# Minibinder design against an ABC transporter ATP-binding protein

The site on this target, an ABC transporter ATP-binding protein from the Terrabacteria group, mixed leucines and aromatic rings with an abundance of arginines. A binder had to cover greasy surface while accommodating the positive charges beside it.

Target sequence: MSEEKGVEMSEIRSTGDLAFQGFLEYPEMRFPSGKFSFLAGPSGSGKSTYLRLLNRTAQPSSGEIFLGEEPISSFEVLDYRRRVLLVPQEVYLKEGTIAENFRLFYRSRREACPDADAMRAALDLCQADFSPEDETATLSGGESQRVFLAFFLSTGPEVLLLDELTAALDESTSKTLLENLKTHAATNGTTVICISHSEALVSEFSDYTARLTGR

Starting minibinder: MTLDEIIDEVLKKLIKNEDIREDAKEFVKEVLDEYDEDDPDDMEEVVKEVHDAVFMFFLQNQIEPEVEQ

The two are predicted to dock like this:
């Protein structure tokens, strides 16, 4: 038993002494690069907090997190968050068109906004069957969530962190969205780490599942 | 106060990094371009809209509100 554990190069991982506020304790965890992974565990086991630790919107009380060989504390934090991106659970779309919101999103990052064809491609990936010229005021909660996700996916992060992405969607839409995201991750080398309360979706779509046992 | 002064006051309290603050200001002004920049009629509504636009900027860029940058 001695050979080693595999040497990982571009995975995101955390040490076995990782903790938050001294009471949420995490085992050693590793997420394979370019794969569609799930983080599972009982309610209260710290799943959402773990994603925030990975994205540095929360700070650990002990332990370390690595992106490849580098501790994440060594990166400038906003540059890091663009590479390891947590899609917020709140959705905020300004009144106006989807295209106007795309432009505002890219302006906030000081990046060139994609053209209409690229906007459509991102929307299609996210099962948001809309024209960029459609109004945001008419979107349901699930539709708004997918449009908002499309903004983030269009930027091309290395790691995408998703917390209950499909909660507002019917089962058919959820499955298609996860199929598209899994294909996207495989094609583009994007690592996805997803939290879902649906064991059926985890079972069907997970390339790798990390499980928290609580406390 | 002018719109510009309201935006500057809010941003200086929330964002220490000057480059990020300039990006936020450009963004907030674009979100609020329908308001009169020189003499807004309803200051309370304008202040609220500035805070909402800053929240949108923070959300899009993963910046925690009310936590030092």
């Amino acid at each position: 038993m001695s050979e080693e554990k595999g040497v990982e190069m571009s995975e995101i991982r955390s040490t076995g002494d990782l903790a938050f506020q001294g009471f949420l304790e995490y085992p050693e965890m590793r997420f394979p690069s370019g794969k569609f992974s799930f983080l599972a565990g009982p309610s209260g086991s710290g799943k959402s907090t773990y994603l925030r630790l990975l994205n540095r919107t929360a700070q650990p009380s002990s332990g370390e997190i690595f992106l490849g060989e580098e501790p994440i504390s060594s990166f400038e934090v906003l540059d890091y968050r663009r590479r390891v991106l947590l899609v917020p659970q709140e959705v905020y779309l300004k009144e106006g068109t989807i295209a106007e919101n795309f432009r505002l999103f890219y302006r906030s990052r000081r990046e060139a906004c994609p053209d209409a064809d690229a906007m459509r491609a991102a929307l299609d990936l996210c099962q948001a069957d809309f024209s960029p010229e459609d109004e945001t005021a008419t979107l349901s909660g699930g539709e708004s969530q997918r449009v908002f996700l499309a903004f983030f996916l269009s930027t091309g992060p290395e790691v995408l962190l998703l917390d209950e992405l499909t909660a507002a969607l019917d089962e058919s839409t959820s499955k298609t969205l996860l199929e598209n995201l899994k294909t996207h991750a495989a094609t583009n080398g994007t690592t996805v780490i997803c939290i879902s309360h649906s064991e059926a979706l985890v079972s069907e779509f997970s390339d790798y599942t990390a499980r928290l046992t609580g406390r | 106060m002018t719109l510009d002064e309201i935006i500057d006051e809010v941003l200086k309290k929330l964002i220490k990094n000057e480059d990020i603050r300039e990006d936020a200001k450009e963004f907030v002004k674009e979100v609020l371009d329908e308001y009169d920049e020189d003499d807004p009629d309803d200051m309370e509504e304008v202040v609220k809209e500035v805070h909402d636009a800053v929240f949108m900027f923070f959300l899009q860029n993963q910046i925690e509100p009310e936590v030092e940058q």

All structures and changes in binding described here were computed predictions, not laboratory measurements.

The starting binder met the target through helix 2, helix 3 and the loop after helix 3. Each mutant was made from the running best and compared with it.

1. Gln62Asn, in the loop after helix 3, ranked higher and became the running best. Both residues hydrogen-bonded to target Arg81 through their own backbone, and to the backbone of target Leu86. The shorter amide gave up packing on Leu86 but added a hydrogen bond to target Asn55 and rested on target Thr57. This fit apparently outweighed the loss of binder Asn61's hydrogen bond to target Ser108.

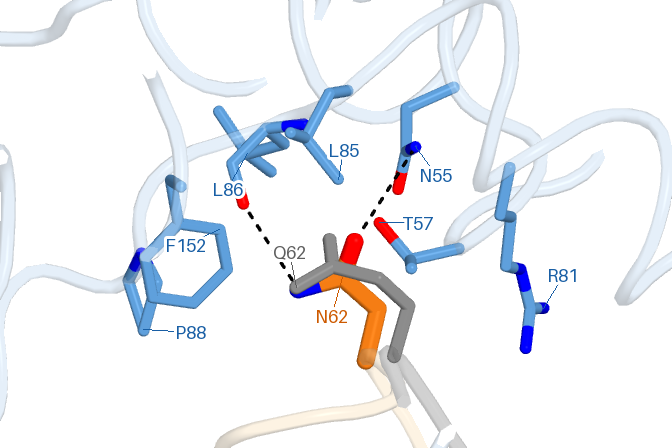
Gln62Asn, with the old side chain gray, the new one orange and target residues, including Asn55, Thr57, Arg81 and Leu86, blue. Only one of the repeated predictions is pictured each time, with dashes for its possible hydrogen bonds; the text follows the consensus of the predictions, so the two can differ.

2. Val31Glu, in helix 2, was predicted to be harmful and was dropped. Valine had lain against target Lys94 and Leu104, whereas the glutamate could not be placed reliably. A carboxylate may have been poorly tolerated beside the leucine, even with a lysine nearby.

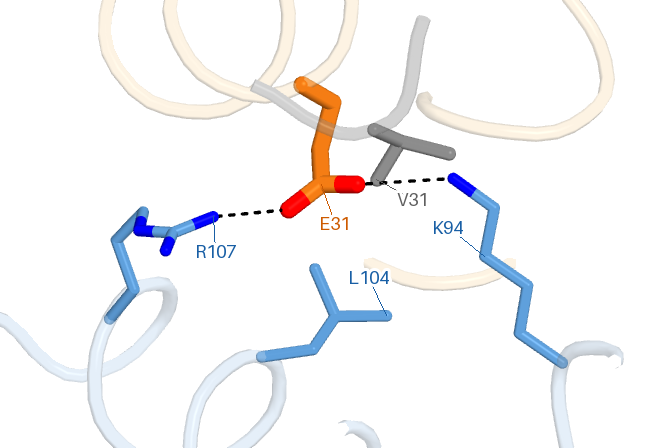
Val31Glu beside target Lys94, Leu104 and Arg107.

3. Phe57Ile and Leu59Ile, both in helix 3, together ranked lower and were discarded. Phe57 had covered target Ser108, and Leu59 had met target Glu90 and Tyr92. The new arrangement was uncertain. Both positions stayed hydrophobic, so shape or the lower helix propensity of a β-branched residue may have mattered.

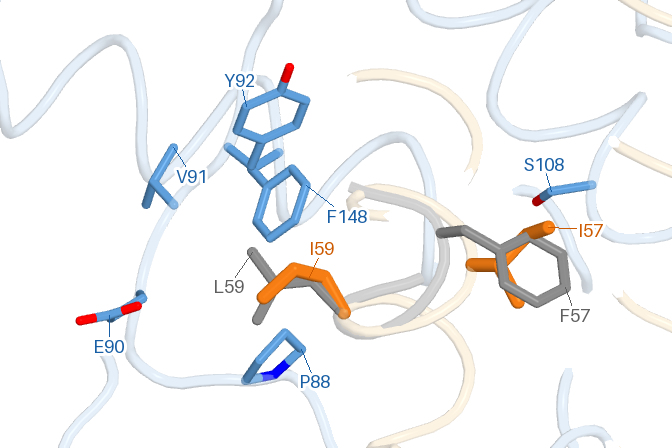
Phe57Ile and Leu59Ile with target Glu90, Tyr92, Ser108 and Phe148.

4. With Met56Phe in helix 3, the design was expected to be a weaker binder, so methionine stayed. Its flexible chain had reached target Tyr92, Lys94 and Leu104, while the ring missed Lys94. A rigid aromatic group probably followed this surface less well.

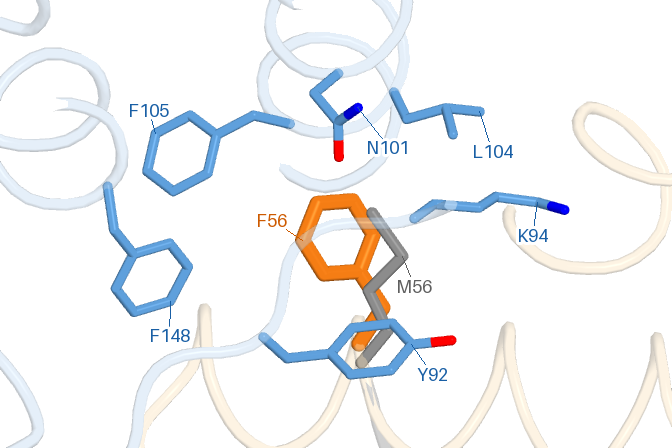
Met56Phe among target Tyr92, Lys94, Leu104 and Phe105.

5. The helix 3 pair Phe55Ile and Asn61Glu ranked lower and was not kept. Asn61 had only grazed the target, and glutamate gained a salt bridge to target Arg82 and a hydrogen bond to target Ser108. Isoleucine, however, lost the packing of Phe55 on target Tyr92. That loss may have dominated, although the mutations were not separated.

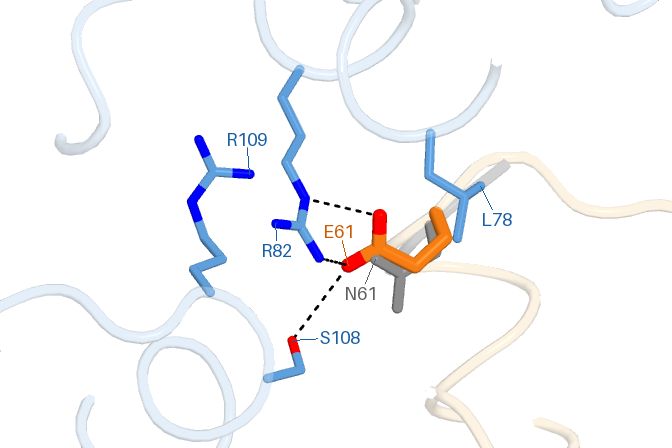
Asn61Glu near target Leu78, Arg82, Ser108 and Arg109.

6. Combining Phe55Leu with Leu59Glu was predicted to be harmful, and the running best stood. Both original residues had leaned on target Tyr92, and Leu59 also on target Glu90. The mutant gave no dependable geometry. Removing a ring and bringing an acid toward Glu90 were both plausible costs.

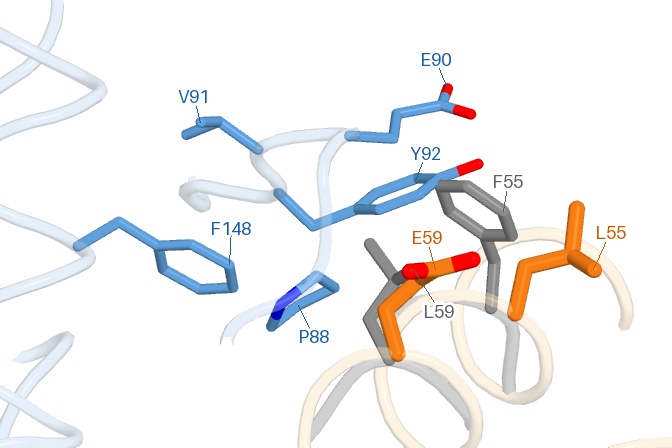
Phe55Leu and Leu59Glu with target Pro88, Glu90, Tyr92 and Phe148.

7. Asp23Ile in helix 2 and Asp52Glu in helix 3 were jointly predicted to be helpful, and both were carried forward. Position 23 traded a salt bridge with target Arg110 for packing against it, while position 52 still only brushed target Tyr92. Binder Glu30 also gained contact with target Leu104, and binder Leu59 with target Pro88. Arginine offers packing surface as well as charge, which may have suited isoleucine, but neither mutation was tested alone.

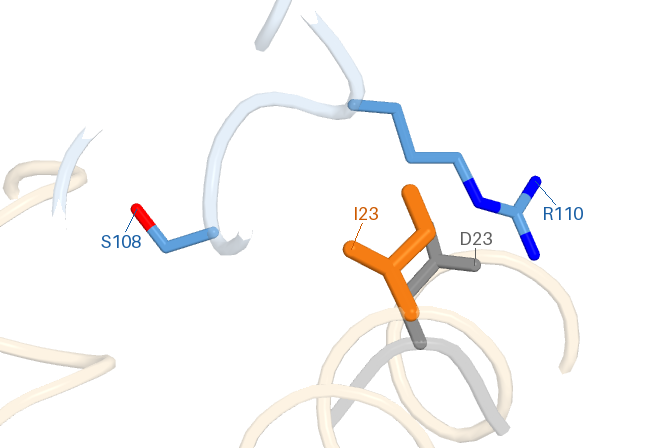
Asp23Ile beside target Ser108 and Arg110.

8. The mutant carrying Glu26Gln in helix 2 and Asn62Glu in the loop ranked far lower and was rejected. Glu26 had formed a salt bridge with target Arg110, and Asn62 had nestled among target Thr57, Arg81 and Leu86. Neither replacement could be positioned with confidence. The cost could have come from neutralizing the salt bridge, from losing an amide able to donate a hydrogen bond to the target backbone, or from both.

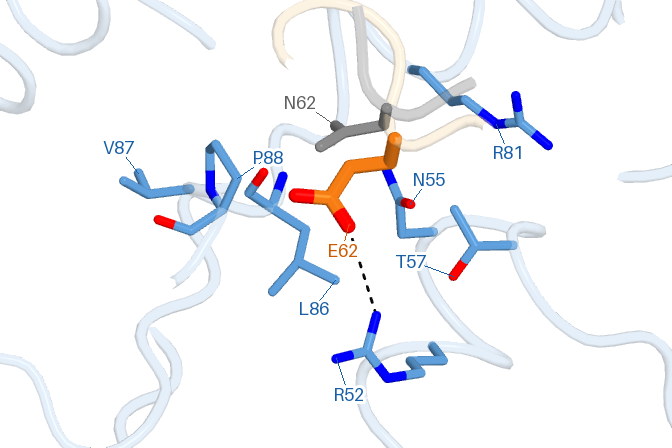
Asn62Glu among target Asn55, Thr57, Arg81 and Leu86.

9. Met56Gln in helix 3, with Ile63Thr in the loop, was expected to give a much weaker binder and was set aside. Glutamine kept contact with target Tyr92 but lost target Lys94 and Leu104. Threonine exchanged packing on target Leu78 for a hydrogen bond to target Arg81, and binder Asn62 shifted its packing from target Thr57 to target Asn55 and Leu86. The new contacts seemingly could not repay the lost hydrophobic ones.

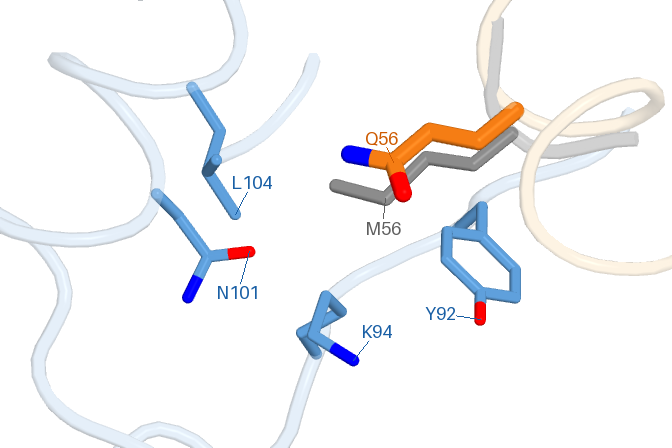
Met56Gln with target Tyr92, Lys94, Asn101 and Leu104.

10. Phe55Tyr and Gln60Tyr, in helix 3, ranked higher, and both entered the running best. Position 55 stayed on target Tyr92. Gln60 had touched target Phe105 and hydrogen-bonded to target Ser108, whereas Tyr60 spread across target Leu104, Phe105, Ser108 and Phe148. Binder Met56 lost its contact with Leu104. Fuller coverage of this hydrophobic patch was the likeliest benefit, though Tyr55 may have contributed.

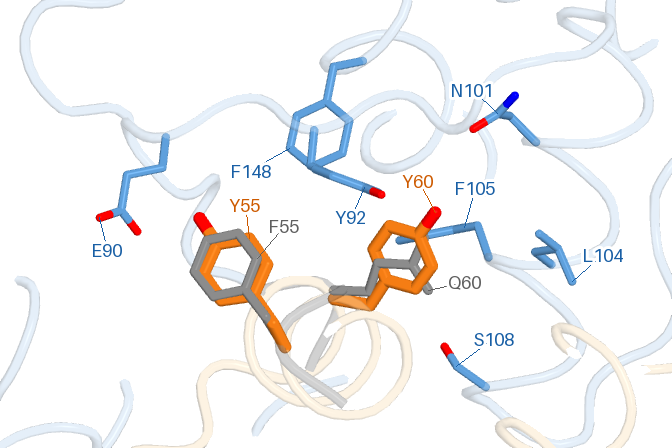
Phe55Tyr and Gln60Tyr with target Tyr92, Leu104, Phe105, Ser108 and Phe148.

11. Val47Arg, in helix 3, was predicted to be harmless but brought no gain and was not adopted. Neither side chain consistently reached the target, which probably explained the indifference to added charge.

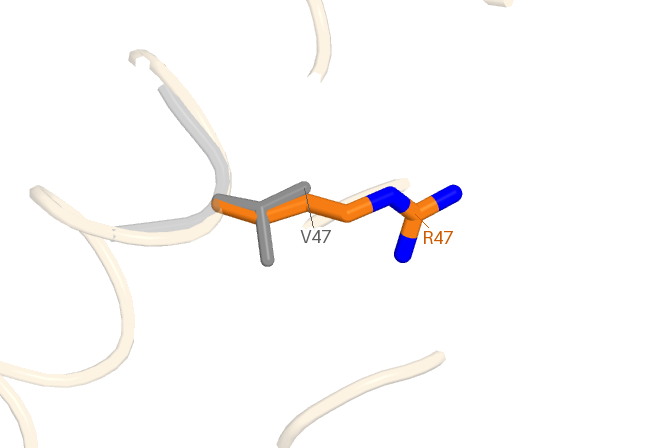
Val47Arg, with no target residue close enough to be drawn.

12. Glu30Ser in helix 2 and Asp33Ser in the following loop ranked about the same, leaving the running best unchanged. Ser30 still touched target Arg107 but lacked glutamate's salt bridge, and position 33 had no lasting contact in either form. Binder Val31 lost target Lys94 and Leu104, and binder Leu59 lost target Glu90. These contacts and the salt bridge appeared dispensable here.

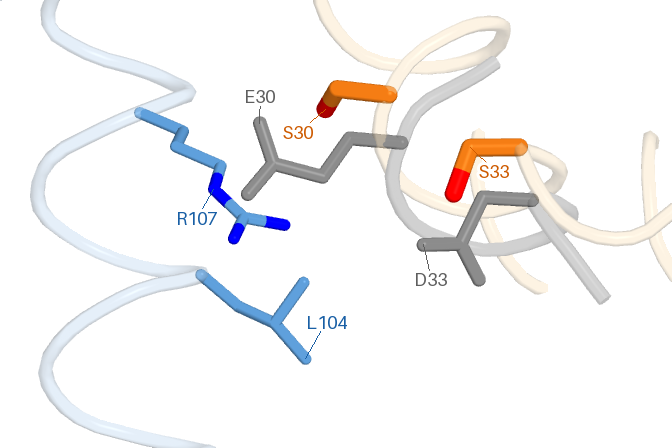
Glu30Ser and Asp33Ser with target Leu104 and Arg107.

13. Phe57Gln, in helix 3, was predicted to be very harmful and was dropped. Glutamine still lay on target Ser108 and added a hydrogen bond to its backbone, while binder Glu64 gained contact with target Thr57. Binder Val31 lost target Lys94 and Leu104, but the previous mutant had tolerated that. The contacts did not explain the drop. The ring may have supported the binder's own fold.

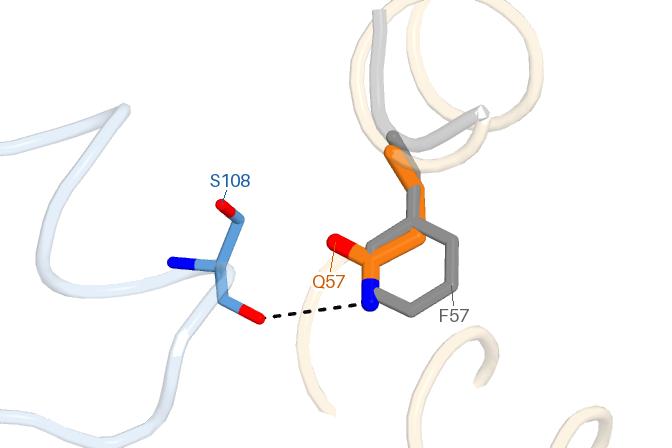
Phe57Gln beside target Ser108.

14. Met56Leu in helix 3 and Val67Ile near the C-terminus ranked roughly level with the running best and were not retained. Leucine held target Tyr92 but not target Lys94, which binder Val31 also lost. Binder Tyr55 picked up target Glu90, and position 67 made no stable contact before or after. An aliphatic substitute for methionine seemed adequate.

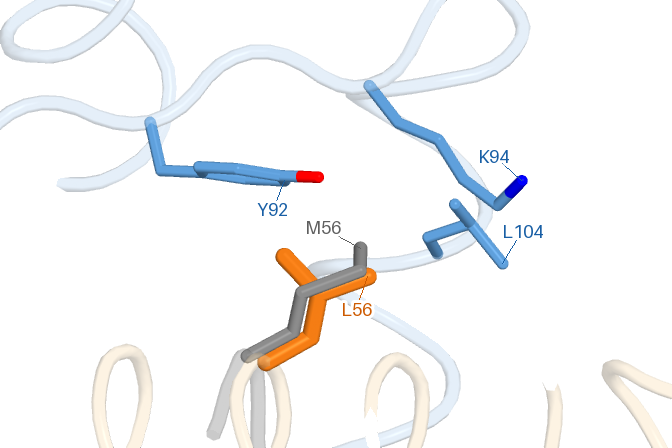
Met56Leu near target Tyr92, Lys94 and Leu104.

15. Glu34Pro, in the loop after helix 2, and Tyr55Ile, in helix 3, were expected to make a weaker binder and were discarded. Proline lost a glancing contact with target Lys94. Isoleucine again failed to hold target Tyr92, and binder Leu59 came away from target Pro88 and Phe148. The echo of mutant 5 suggested a preference for a ring at position 55, although proline could also have strained the loop.

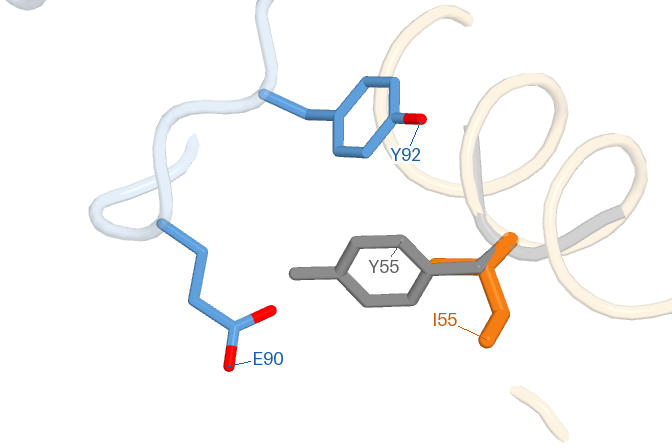
Tyr55Ile beside target Glu90 and Tyr92.

16. Ile23Tyr and Phe27Leu, in helix 2, ranked lower and were not kept. Tyrosine retained target Arg110, added packing on target Arg82 and Arg109, and hydrogen-bonded to Arg82. Leucine touched target Leu104, Arg107 and Ser108, as phenylalanine had. The contacts gave no clear explanation, though the smaller leucine may have filled its space less well.

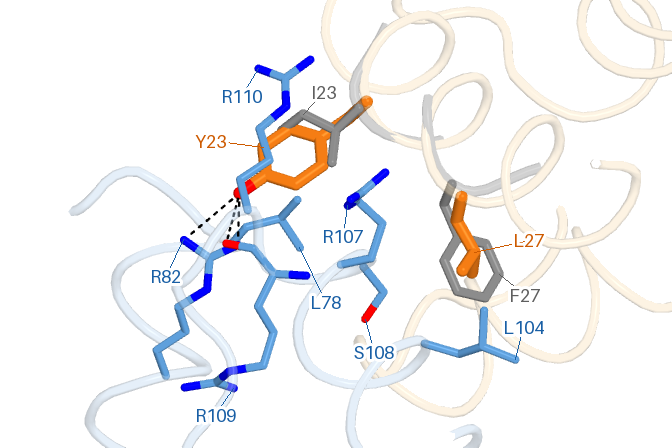
Ile23Tyr and Phe27Leu with target Arg82, Leu104, Arg107, Ser108, Arg109 and Arg110.

The overall best was mutant 10, which carried Asp23Ile, Asp52Glu, Phe55Tyr, Gln60Tyr and Gln62Asn. It ranked far higher than the start, and its interface was predicted with confidence.

Final sequence: MTLDEIIDEVLKKLIKNEDIREIAKEFVKEVLDEYDEDDPDDMEEVVKEVHEAVYMFFLYNNIEPEVEQ

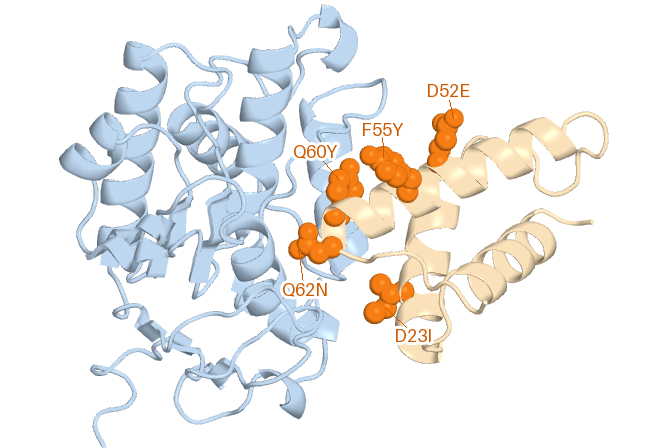
The final complex, with the target pale blue, the binder pale orange and side chains that differ from the start as orange spheres.

The predictions favored a hydrophobic, aromatic helix 3. This meant a ring at binder position 55 against target Tyr92, methionine or leucine at 56, phenylalanine at 57, leucine at 59, and tyrosine at 60 over the patch around target Phe105. In the binder's loop, they favored the short amide of Asn62 for hydrogen bonding, with Ile63 on target Leu78. On helix 2, the preferred design met target Arg110 with both Ile23 and Glu26, and covered target Leu104 with Phe27 and Val31.

Single mutations argued against glutamate at binder position 31, phenylalanine at 56 and glutamine at 57. Paired mutations argued, less directly, against aliphatic residues at 55, acids at 59 or 62, and polar residues at 56 or 63. Added hydrogen bonds or salt bridges did not rescue the predicted binding of mutants that gave up packing on target Tyr92 or Leu78.